A protein surface that mixes aromatic rings with acidic side chains poses an awkward chemical problem. The rings offer greasy area to cover, but the carboxylates beside them are costly to strip of water unless they receive polar partners in return. The DUF1735 domain-containing protein from Chitinophaga presented such a surface, built mostly from beta strands, to a series of nanobody variants. Every structure described here, and every gain or loss, was estimated by computation rather than measured.

The target sequence, possibly a single domain of the protein: MKTWLYLPLLLLGFILPGCTKKTTEIVIPNQTILYEITPDAWGYDSNGGFYYYNIKVPELNGVNQTDGVIVSMARYGASGQTPQTYELLPQVYNNQSYFIVHDDANLEVDIKGINGAASVKPATKVRVKIVLIPSVN

The starting nanobody: EVQLLESGGGEVQPGGSLRLSCAASGFTFSDYFMHWYRQAPGKQREWVSTINPAGRTYYAESVKGRFTISRDNAKNTLYLQMSSLRAEDTAVYYCARLSLRNRDNKVWGQGTLVTVKP

This is the structural model for those sequences.
Amino acid sequence: MKTWLYLPLLLLGFILPGCTKKTTEIVIPNQTILYEITPDAWGYDSNGGFYYYNIKVPELNGVNQTDGVIVSMARYGASGQTPQTYELLPQVYNNQSYFIVHDDANLEVDIKGINGAASVKPATKVRVKIVLIPSVN
Amino acid sequence: EVQLLESGGGEVQPGGSLRLSCAASGFTFSDYFMHWYRQAPGKQREWVSTINPAGRTYYAESVKGRFTISRDNAKNTLYLQMSSLRAEDTAVYYCARLSLRNRDNKVWGQGTLVTVKP
Repeated sequence: MKTWLYLPLLLLGFILPGCTKKTTEIVIPNQTILYEITPDAWGYDSNGGFYYYNIKVPELNGVNQTDGVIVSMARYGASGQTPQTYELLPQVYNNQSYFIVHDDANLEVDIKGINGAASVKPATKVRVKIVLIPSVN
Repeated sequence: EVQLLESGGGEVQPGGSLRLSCAASGFTFSDYFMHWYRQAPGKQREWVSTINPAGRTYYAESVKGRFTISRDNAKNTLYLQMSSLRAEDTAVYYCARLSLRNRDNKVWGQGTLVTVKP
């Protein structure tokens, strides 16, 4: 008779206090990270022929890398005006390919000339905006 | 041939100081982000500090305020000034030149051992 083994469990469930369940959903807002890159701060990888900037993003650590990443860039004006326009990356701008690569806790912006053009880094300060989008499987 | 050679490791008392050096050759040192990493016995290699071509510096939270990264582009040399050393700073310290896009650009030195004796 195995039916008797389940009866006490059912009765135990009925003696629990409170008929009201309170469900709390925790909404974790997307994290935004801003970097400003002056023209002299870009690295140059001569083997690949590209300029790069490596950003440490500890929030991206781990092998699963399930979170989404959106990157945009704003270009300062020649006289240093604060930019208001953000452009999504990756993009092509003035014969330059702007690539985003990330692994572990690193995110890298790469700039390489296309169609045989020499690689050219930004001539003014740029602001890079990184938005992390939490994701679950 | 691209080479990185660390030096300056040794034994030190807690609270002591050491200065690590990394001699770089075979590439245009001033063009690259340069890094320090460390690996304690039985642990994974961990990032310590980074300096970019403009001289801007970045630090792991565990070393911020105690370690100072610097570079001398005329001497092709990367430095790590370590102060207020603790037992948990005991590790092999590695100089690195890293780019994510091209795996052939990941260059590591042989490492230098830092031991903080209790």

Residues are numbered sequentially along each chain, without an antibody numbering scheme. In the starting model, the binding loops CDR1, CDR2 and CDR3 all reached the target. Each design added substitutions to the running best, initially this nanobody, and was compared with it.

Phe33Thr + Leu100Gly came out far behind in the prediction. In CDR1, Phe33 had rested against the target's Gly43, Tyr52, Tyr53 and Asn54, while Leu100 in CDR3 had covered target Val101, Asp103, Asn106 and Glu108. The variant could not be placed reliably, plausibly because so much nonpolar surface had been removed.

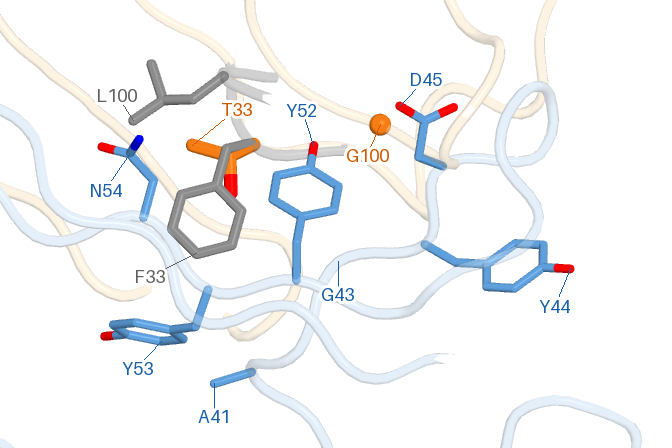
Phe33Thr + Leu100Gly overlaid on the earlier pose near target Gly43, Tyr52 and Tyr53, with old side chains gray, new ones orange and target residues blue. Throughout, dashed lines are the polar contacts of just the one model drawn; a bond that most other predictions lack is treated as absent in the text.

Phe33Tyr + Leu100Phe was far inferior by the score. The same binder positions now grew, one by a hydroxyl and the other into a ring, and no trustworthy complex emerged. Crowding against the target's strands was a possible cause, though either substitution could have been responsible.

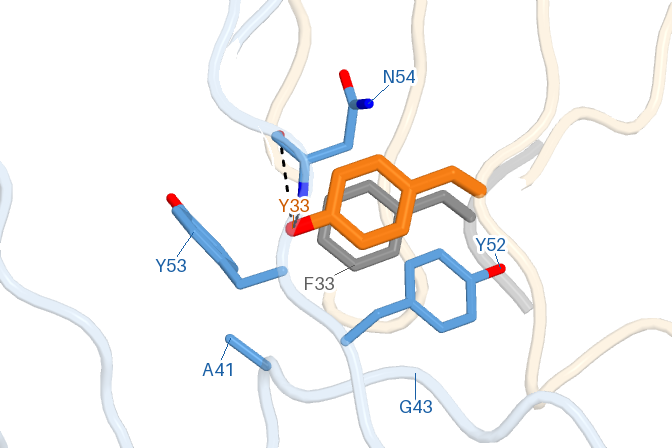
Phe33Tyr beside target Gly43, Tyr52, Tyr53 and Asn54.

With Asn52Arg + Leu98Ser, the design fell far behind in the prediction. Binder Asn52 had only grazed target Ala41 and Tyr53, and binder Leu98 had brushed target Tyr52. Ser98 made no lasting contact. Arg52 formed salt bridges with target Asp103 and Glu108, but the nanobody sat in a different pose, so these apparently came at the expense of the original arrangement.

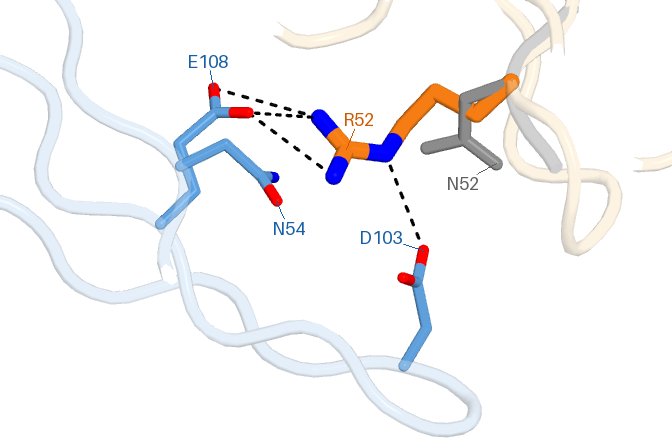
Asn52Arg near target Asn54, Asp103 and Glu108, with the old binder overlaid on the new pose.

Tyr32Val + Leu100His was inferior by the score. Binder Tyr32 had lain against target Asp45 and Tyr52 and hydrogen-bonded to the backbone of Ser46, whereas the shorter valine scarcely reached the surface. His100 kept the backbone hydrogen bond to target Glu108 but lost leucine's contact with Val101 and Asp103. Thinner packing in both loops offered a likely explanation.

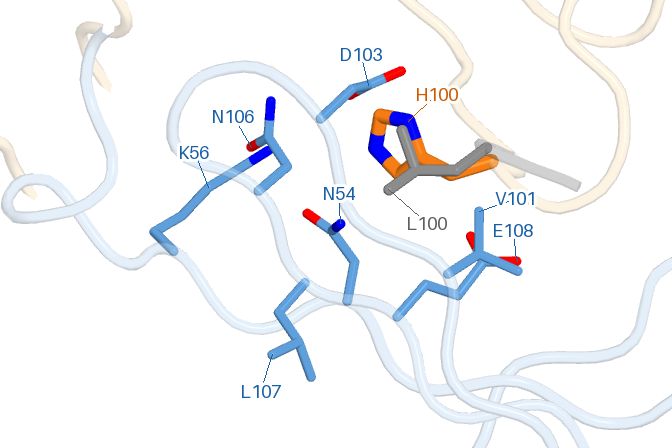
Leu100His among target Val101, Asp103, Asn106 and Glu108.

The prediction put Phe33His + Tyr58Trp far behind the running best. Both original residues had engaged target Tyr53, Phe33 through packing and Tyr58 in CDR2 through a hydrogen bond. Histidine is more polar than phenylalanine, and tryptophan lacks tyrosine's hydroxyl. Either difference might have mattered, but the model was too uncertain to show new contacts.

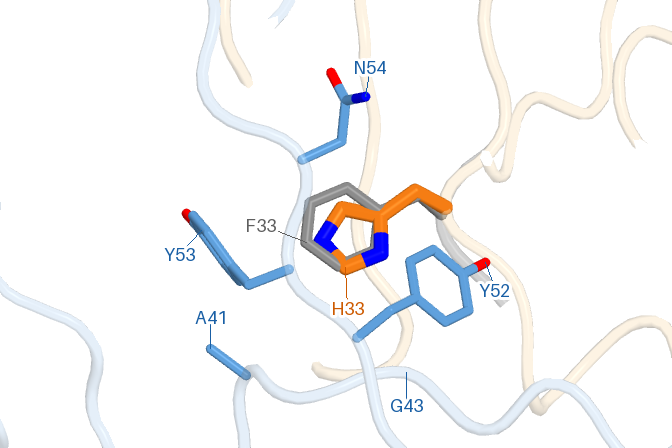
Phe33His next to target Gly43, Tyr52 and Tyr53.

Arg56His + Arg101Glu proved far inferior by the score. Arg56 in CDR2 had hydrogen-bonded to target Thr38 and the backbone of Glu36, and Arg101 in CDR3 had stretched along target Phe50, Phe99 and Asp110. No dependable binding mode was found. Removing positive charges while adding a carboxylate probably suited this acidic surface poorly.

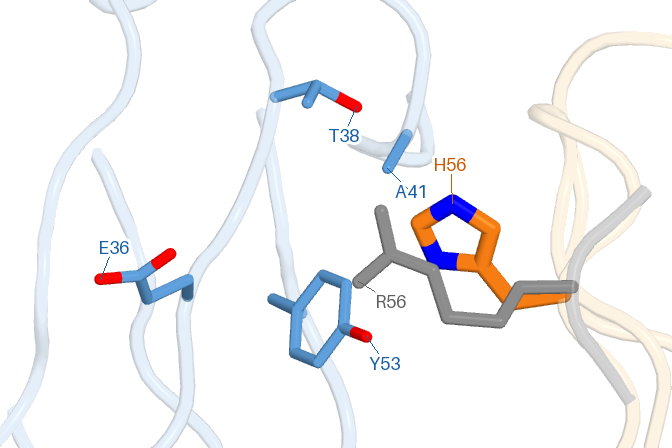
Arg56His superimposed on the earlier pose, with target Glu36, Thr38, Ala41 and Tyr53.

Tyr32Arg + Pro53Leu landed far behind in the prediction. Binder Pro53 had sat lightly against the target stretch from Asp40 to Gly43, and Tyr32 had supplied a ring beside target Tyr52. The variant's position was unresolved. Proline restricts the backbone, so replacing it may have loosened CDR2 just as CDR1 lost an aromatic contact.

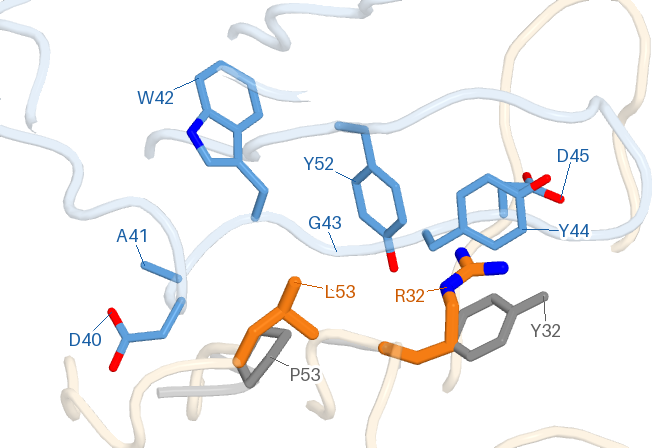
Tyr32Arg + Pro53Leu laid over the earlier pose, near target Asp40, Gly43, Asp45 and Tyr52.

Phe33Ile + Leu100Ile came out behind in the prediction. Ile100 retained the target partners of leucine, while Ile33 kept the backbone hydrogen bond to target Tyr52 but no longer reached Asn54. Binder Ala54 also lost touch with target Ala41, and binder Arg56 lost its bond to target Glu36. New contacts appeared elsewhere, but apparently did not compensate.

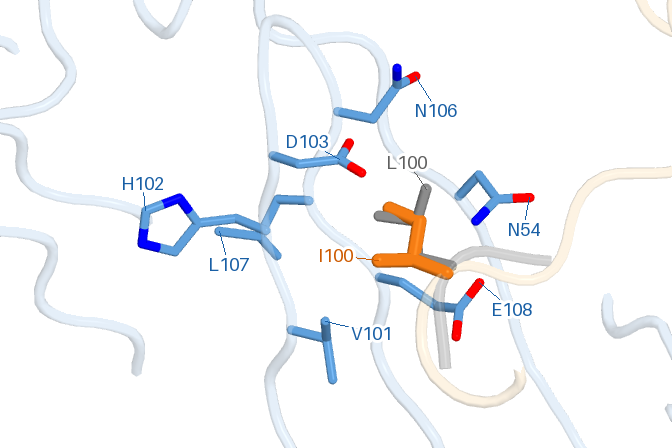
Leu100Ile against target Val101, Asp103, Asn106 and Glu108.

By the score, Tyr32Arg + Phe33Ile was inferior to the running best. Arg32 gave up tyrosine's bond to the target's Ser46 backbone for a salt bridge with Asp45 and a hydrogen bond to Tyr52. Ile33 again fell short of target Asn54. Binder Ser99 switched its hydrogen bond from target Asp45 to Glu108, suggesting that the new salt bridge partly displaced an existing interaction.

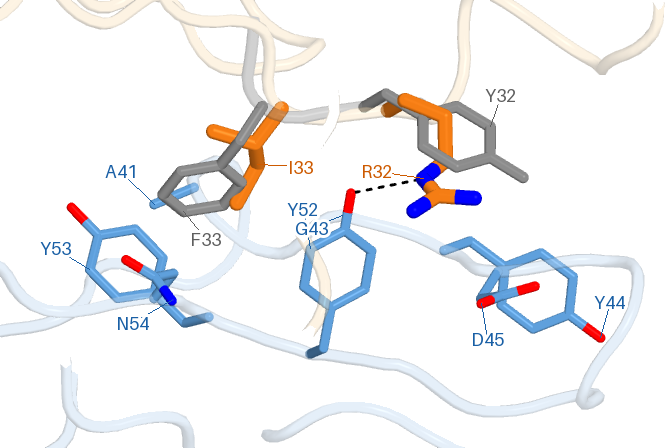
Tyr32Arg + Phe33Ile with target Asp45, Tyr52, Tyr53 and Asn54.

Ala54Tyr + Arg56Met came out far behind in the prediction. In CDR2, the large Tyr54 touched the same target residues as alanine had, Asp40 and Ala41. Met56 leaned on target Ala41 but could not reproduce arginine's hydrogen bonds to Glu36 and Thr38. Trading polar links for bulk may have hurt, although the contacts did not fully explain so large a drop.

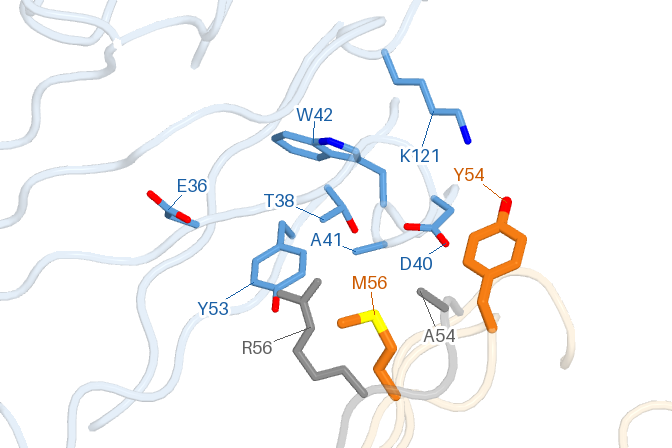
Ala54Tyr + Arg56Met beside target Glu36, Thr38, Asp40 and Ala41.

The design carrying Asn52Ser + Asn105Asp was far inferior by the score. Asn105 in CDR3 had hydrogen-bonded to target Asp45, while binder Asn52 had made only glancing contact. The modelled complex was unreliable, but turning an amide into a carboxylate beside Asp45 would be expected to replace a hydrogen bond with repulsion.

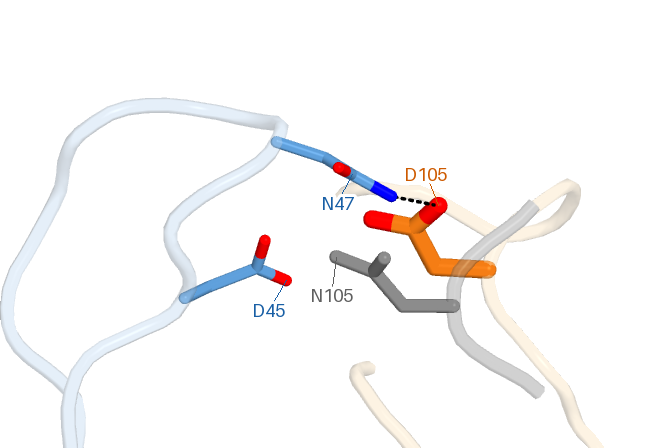
Asn105Asp near target Asp45 and Asn47.

Asn52Phe + Pro53Tyr fell far behind in the prediction. These neighbouring CDR2 residues had skimmed the target around Ala41, and with aromatic rings in their place the nanobody found no convincing position. Light contact need not mean spare room, and the rings may simply not have fitted.

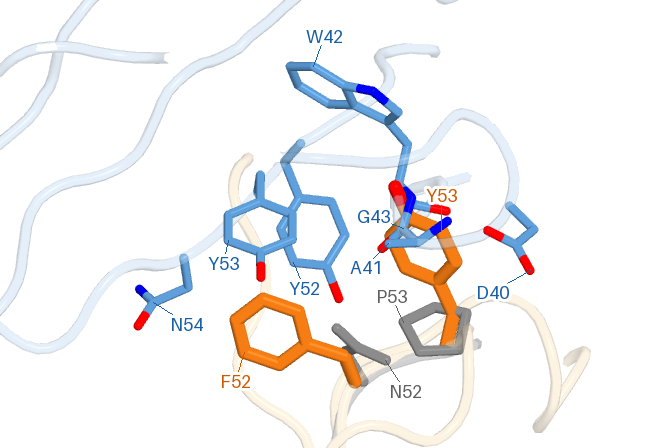
Asn52Phe + Pro53Tyr overlaid on the earlier pose, with target Asp40, Ala41, Trp42 and Tyr53.

Pro53Asn + Leu100Asn was far inferior by the score. Polar amides replaced both the rigid proline near target Gly43 and the leucine over target Val101, and the resulting geometry was uncertain. Asparagine resembles leucine in outline but is harder to bury, which may have contributed.

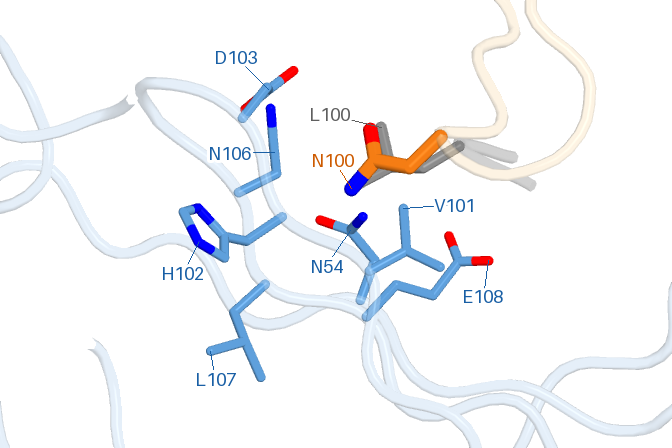
Leu100Asn among target Val101, His102, Asp103 and Glu108.

Leu100Glu + Arg101Asp left the design far behind in the prediction. Both original CDR3 residues had hydrogen-bonded through their backbones to target Glu108, with the target's Asp103 and Asp110 close by. The variant had no credible docking arrangement, consistent with repulsion between its new carboxylates and that acidic cluster.

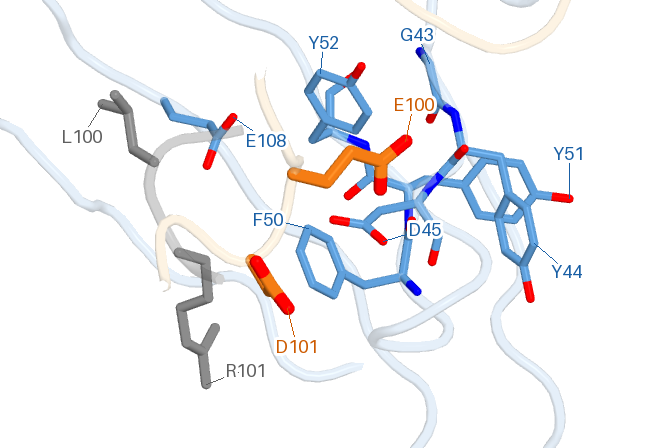
Leu100Glu + Arg101Asp superimposed on the earlier pose, near target Asp45, Phe50, Tyr52 and Glu108.

By the score, Asp31Gln + Arg101Asn was far inferior. Binder Asp31 had touched target Tyr44 and shared a backbone-to-backbone hydrogen bond with it, which glutamine could in principle preserve. Asparagine, however, lacked the length and charge that Arg101 had brought to target Phe50, Phe99 and Asp110. Without a reliable structure, that explanation remained tentative.

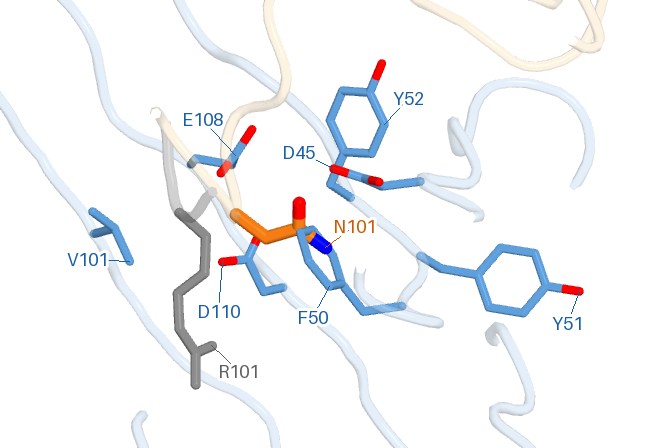
Arg101Asn laid over the earlier pose, with target Phe50, Glu108 and Asp110.

Phe33Ile + Ser99Arg came out ahead in the prediction and became the running best, with both substitutions carried forward. Ser99 in CDR3 had hydrogen-bonded to target Asp45. Arg99 lay along target Tyr52 and formed salt bridges with Asp45, Glu108 and Asp110, its long cationic side chain matching both the ring and the acids. Ile33 again missed target Asn54, and binder Tyr58 lost its hydrogen bond to target Tyr53. Since the earlier designs containing Ile33 had fallen behind, Arg99 was the likelier source of the gain, though it was not tested alone.

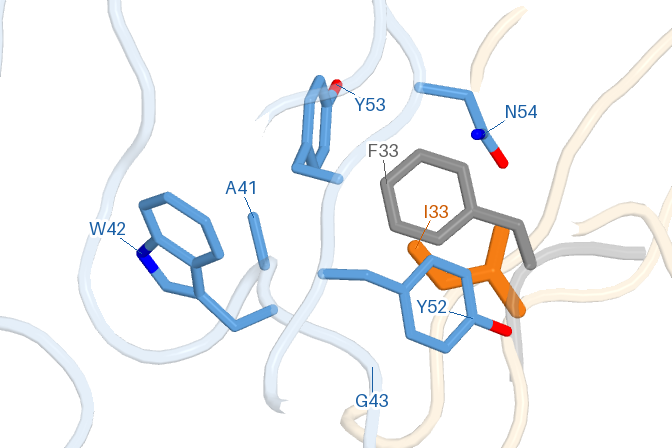
Phe33Ile beside target Gly43, Tyr52, Tyr53 and Asn54.

Tyr32Arg + Asn52Arg was far inferior by the score to the new running best. In that background, binder Tyr32 had hydrogen-bonded to target Asp45 and Ser46, while binder Asn52 had touched target Ala41 and bonded to the Asp40 backbone. The variant could not be positioned with confidence. Extra positive charge seemed a poor replacement for side chains that fitted their surroundings.

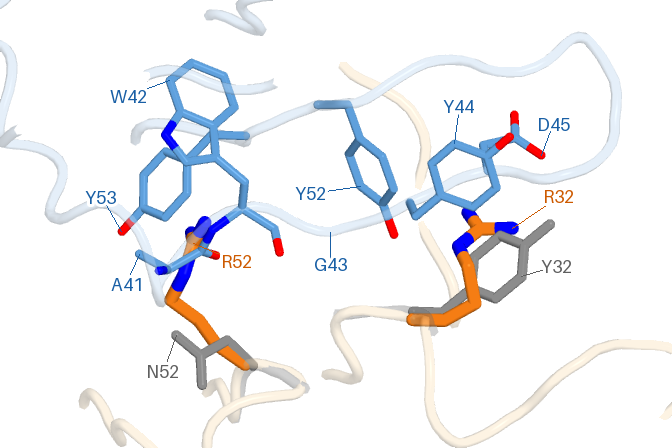
Tyr32Arg + Asn52Arg overlaid on the earlier pose, near target Ala41, Asp45, Tyr52 and Tyr53.

Ile33Phe + Tyr58Ala was superior by the score and became the running best. The restored Phe33 regained target Asn54. Binder Tyr58 had by then been only brushing target Tyr35, Ala41 and Tyr53, so little was apparently lost when alanine made no persistent contact. Binder Asn52 moved its hydrogen bond to target Tyr53, and binder Ala54 returned to target Ala41. Fuller packing by the ring was a plausible cause, but the two substitutions were not separated.

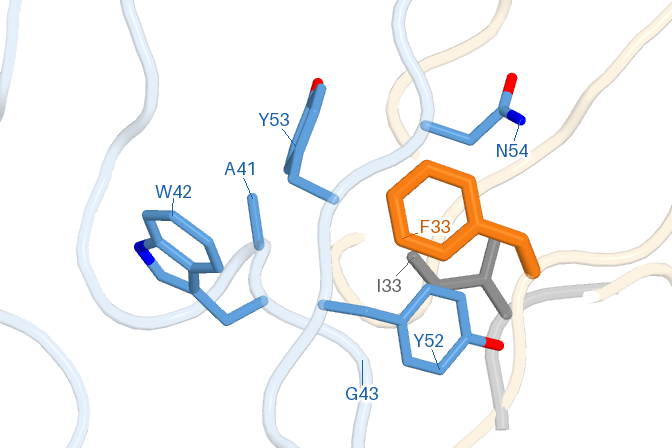
Ile33Phe with target Gly43, Tyr52, Tyr53 and Asn54.

That design was the best overall. It differed from the start by Tyr58Ala + Ser99Arg, came out far ahead of it in the prediction, and had a confidently modelled interface.

Its sequence: EVQLLESGGGEVQPGGSLRLSCAASGFTFSDYFMHWYRQAPGKQREWVSTINPAGRTAYAESVKGRFTISRDNAKNTLYLQMSSLRAEDTAVYYCARLRLRNRDNKVWGQGTLVTVKP

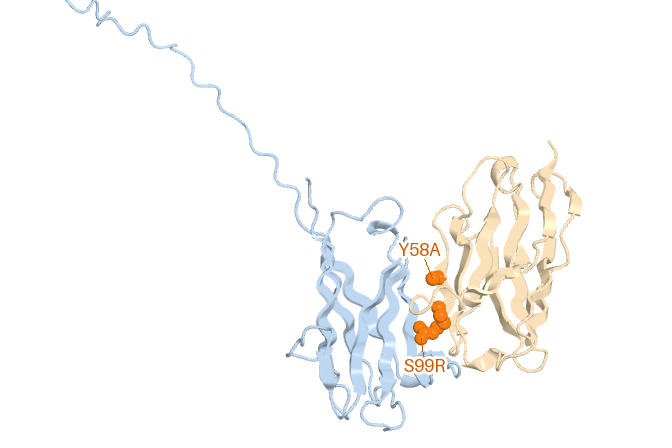
The whole complex, with the target pale blue, the binder pale orange and the side chains from Tyr58Ala + Ser99Arg as orange spheres.

The predictions favored a CDR3 that brought long, positive side chains to the target's acidic cluster. In the best model, binder Arg99 paired with target Asp45, Glu108 and Asp110, binder Arg101 with target Asp110, and binder Lys106 with target Asp103. Between the arginines, Leu100 supplied aliphatic bulk over target Val101 and a backbone hydrogen bond to Glu108.

In CDR1 they favored the aromatic Tyr32 and Phe33 around target Tyr52, alongside the backbone link from binder Asp31 to target Tyr44. CDR2 did best with compact residues at positions 52 to 54 and a hydrogen-bonding arginine at 56, and it needed no ring at 58. The framework's Tyr37 and Trp47 completed the interface at target Lys56.

The predictions disfavored designs that put acids at binder positions 100, 101 or 105, enlarged positions 52 to 54, or exchanged Phe33 and Leu100 for small or polar residues. Because substitutions came in pairs, these preferences were inferred from patterns across designs. Even on this acidic surface, every design with arginine at binder position 32 or 52 fell behind. Positive charge was favored where it could reach the target's carboxylates while leaving the aromatic and aliphatic packing in place.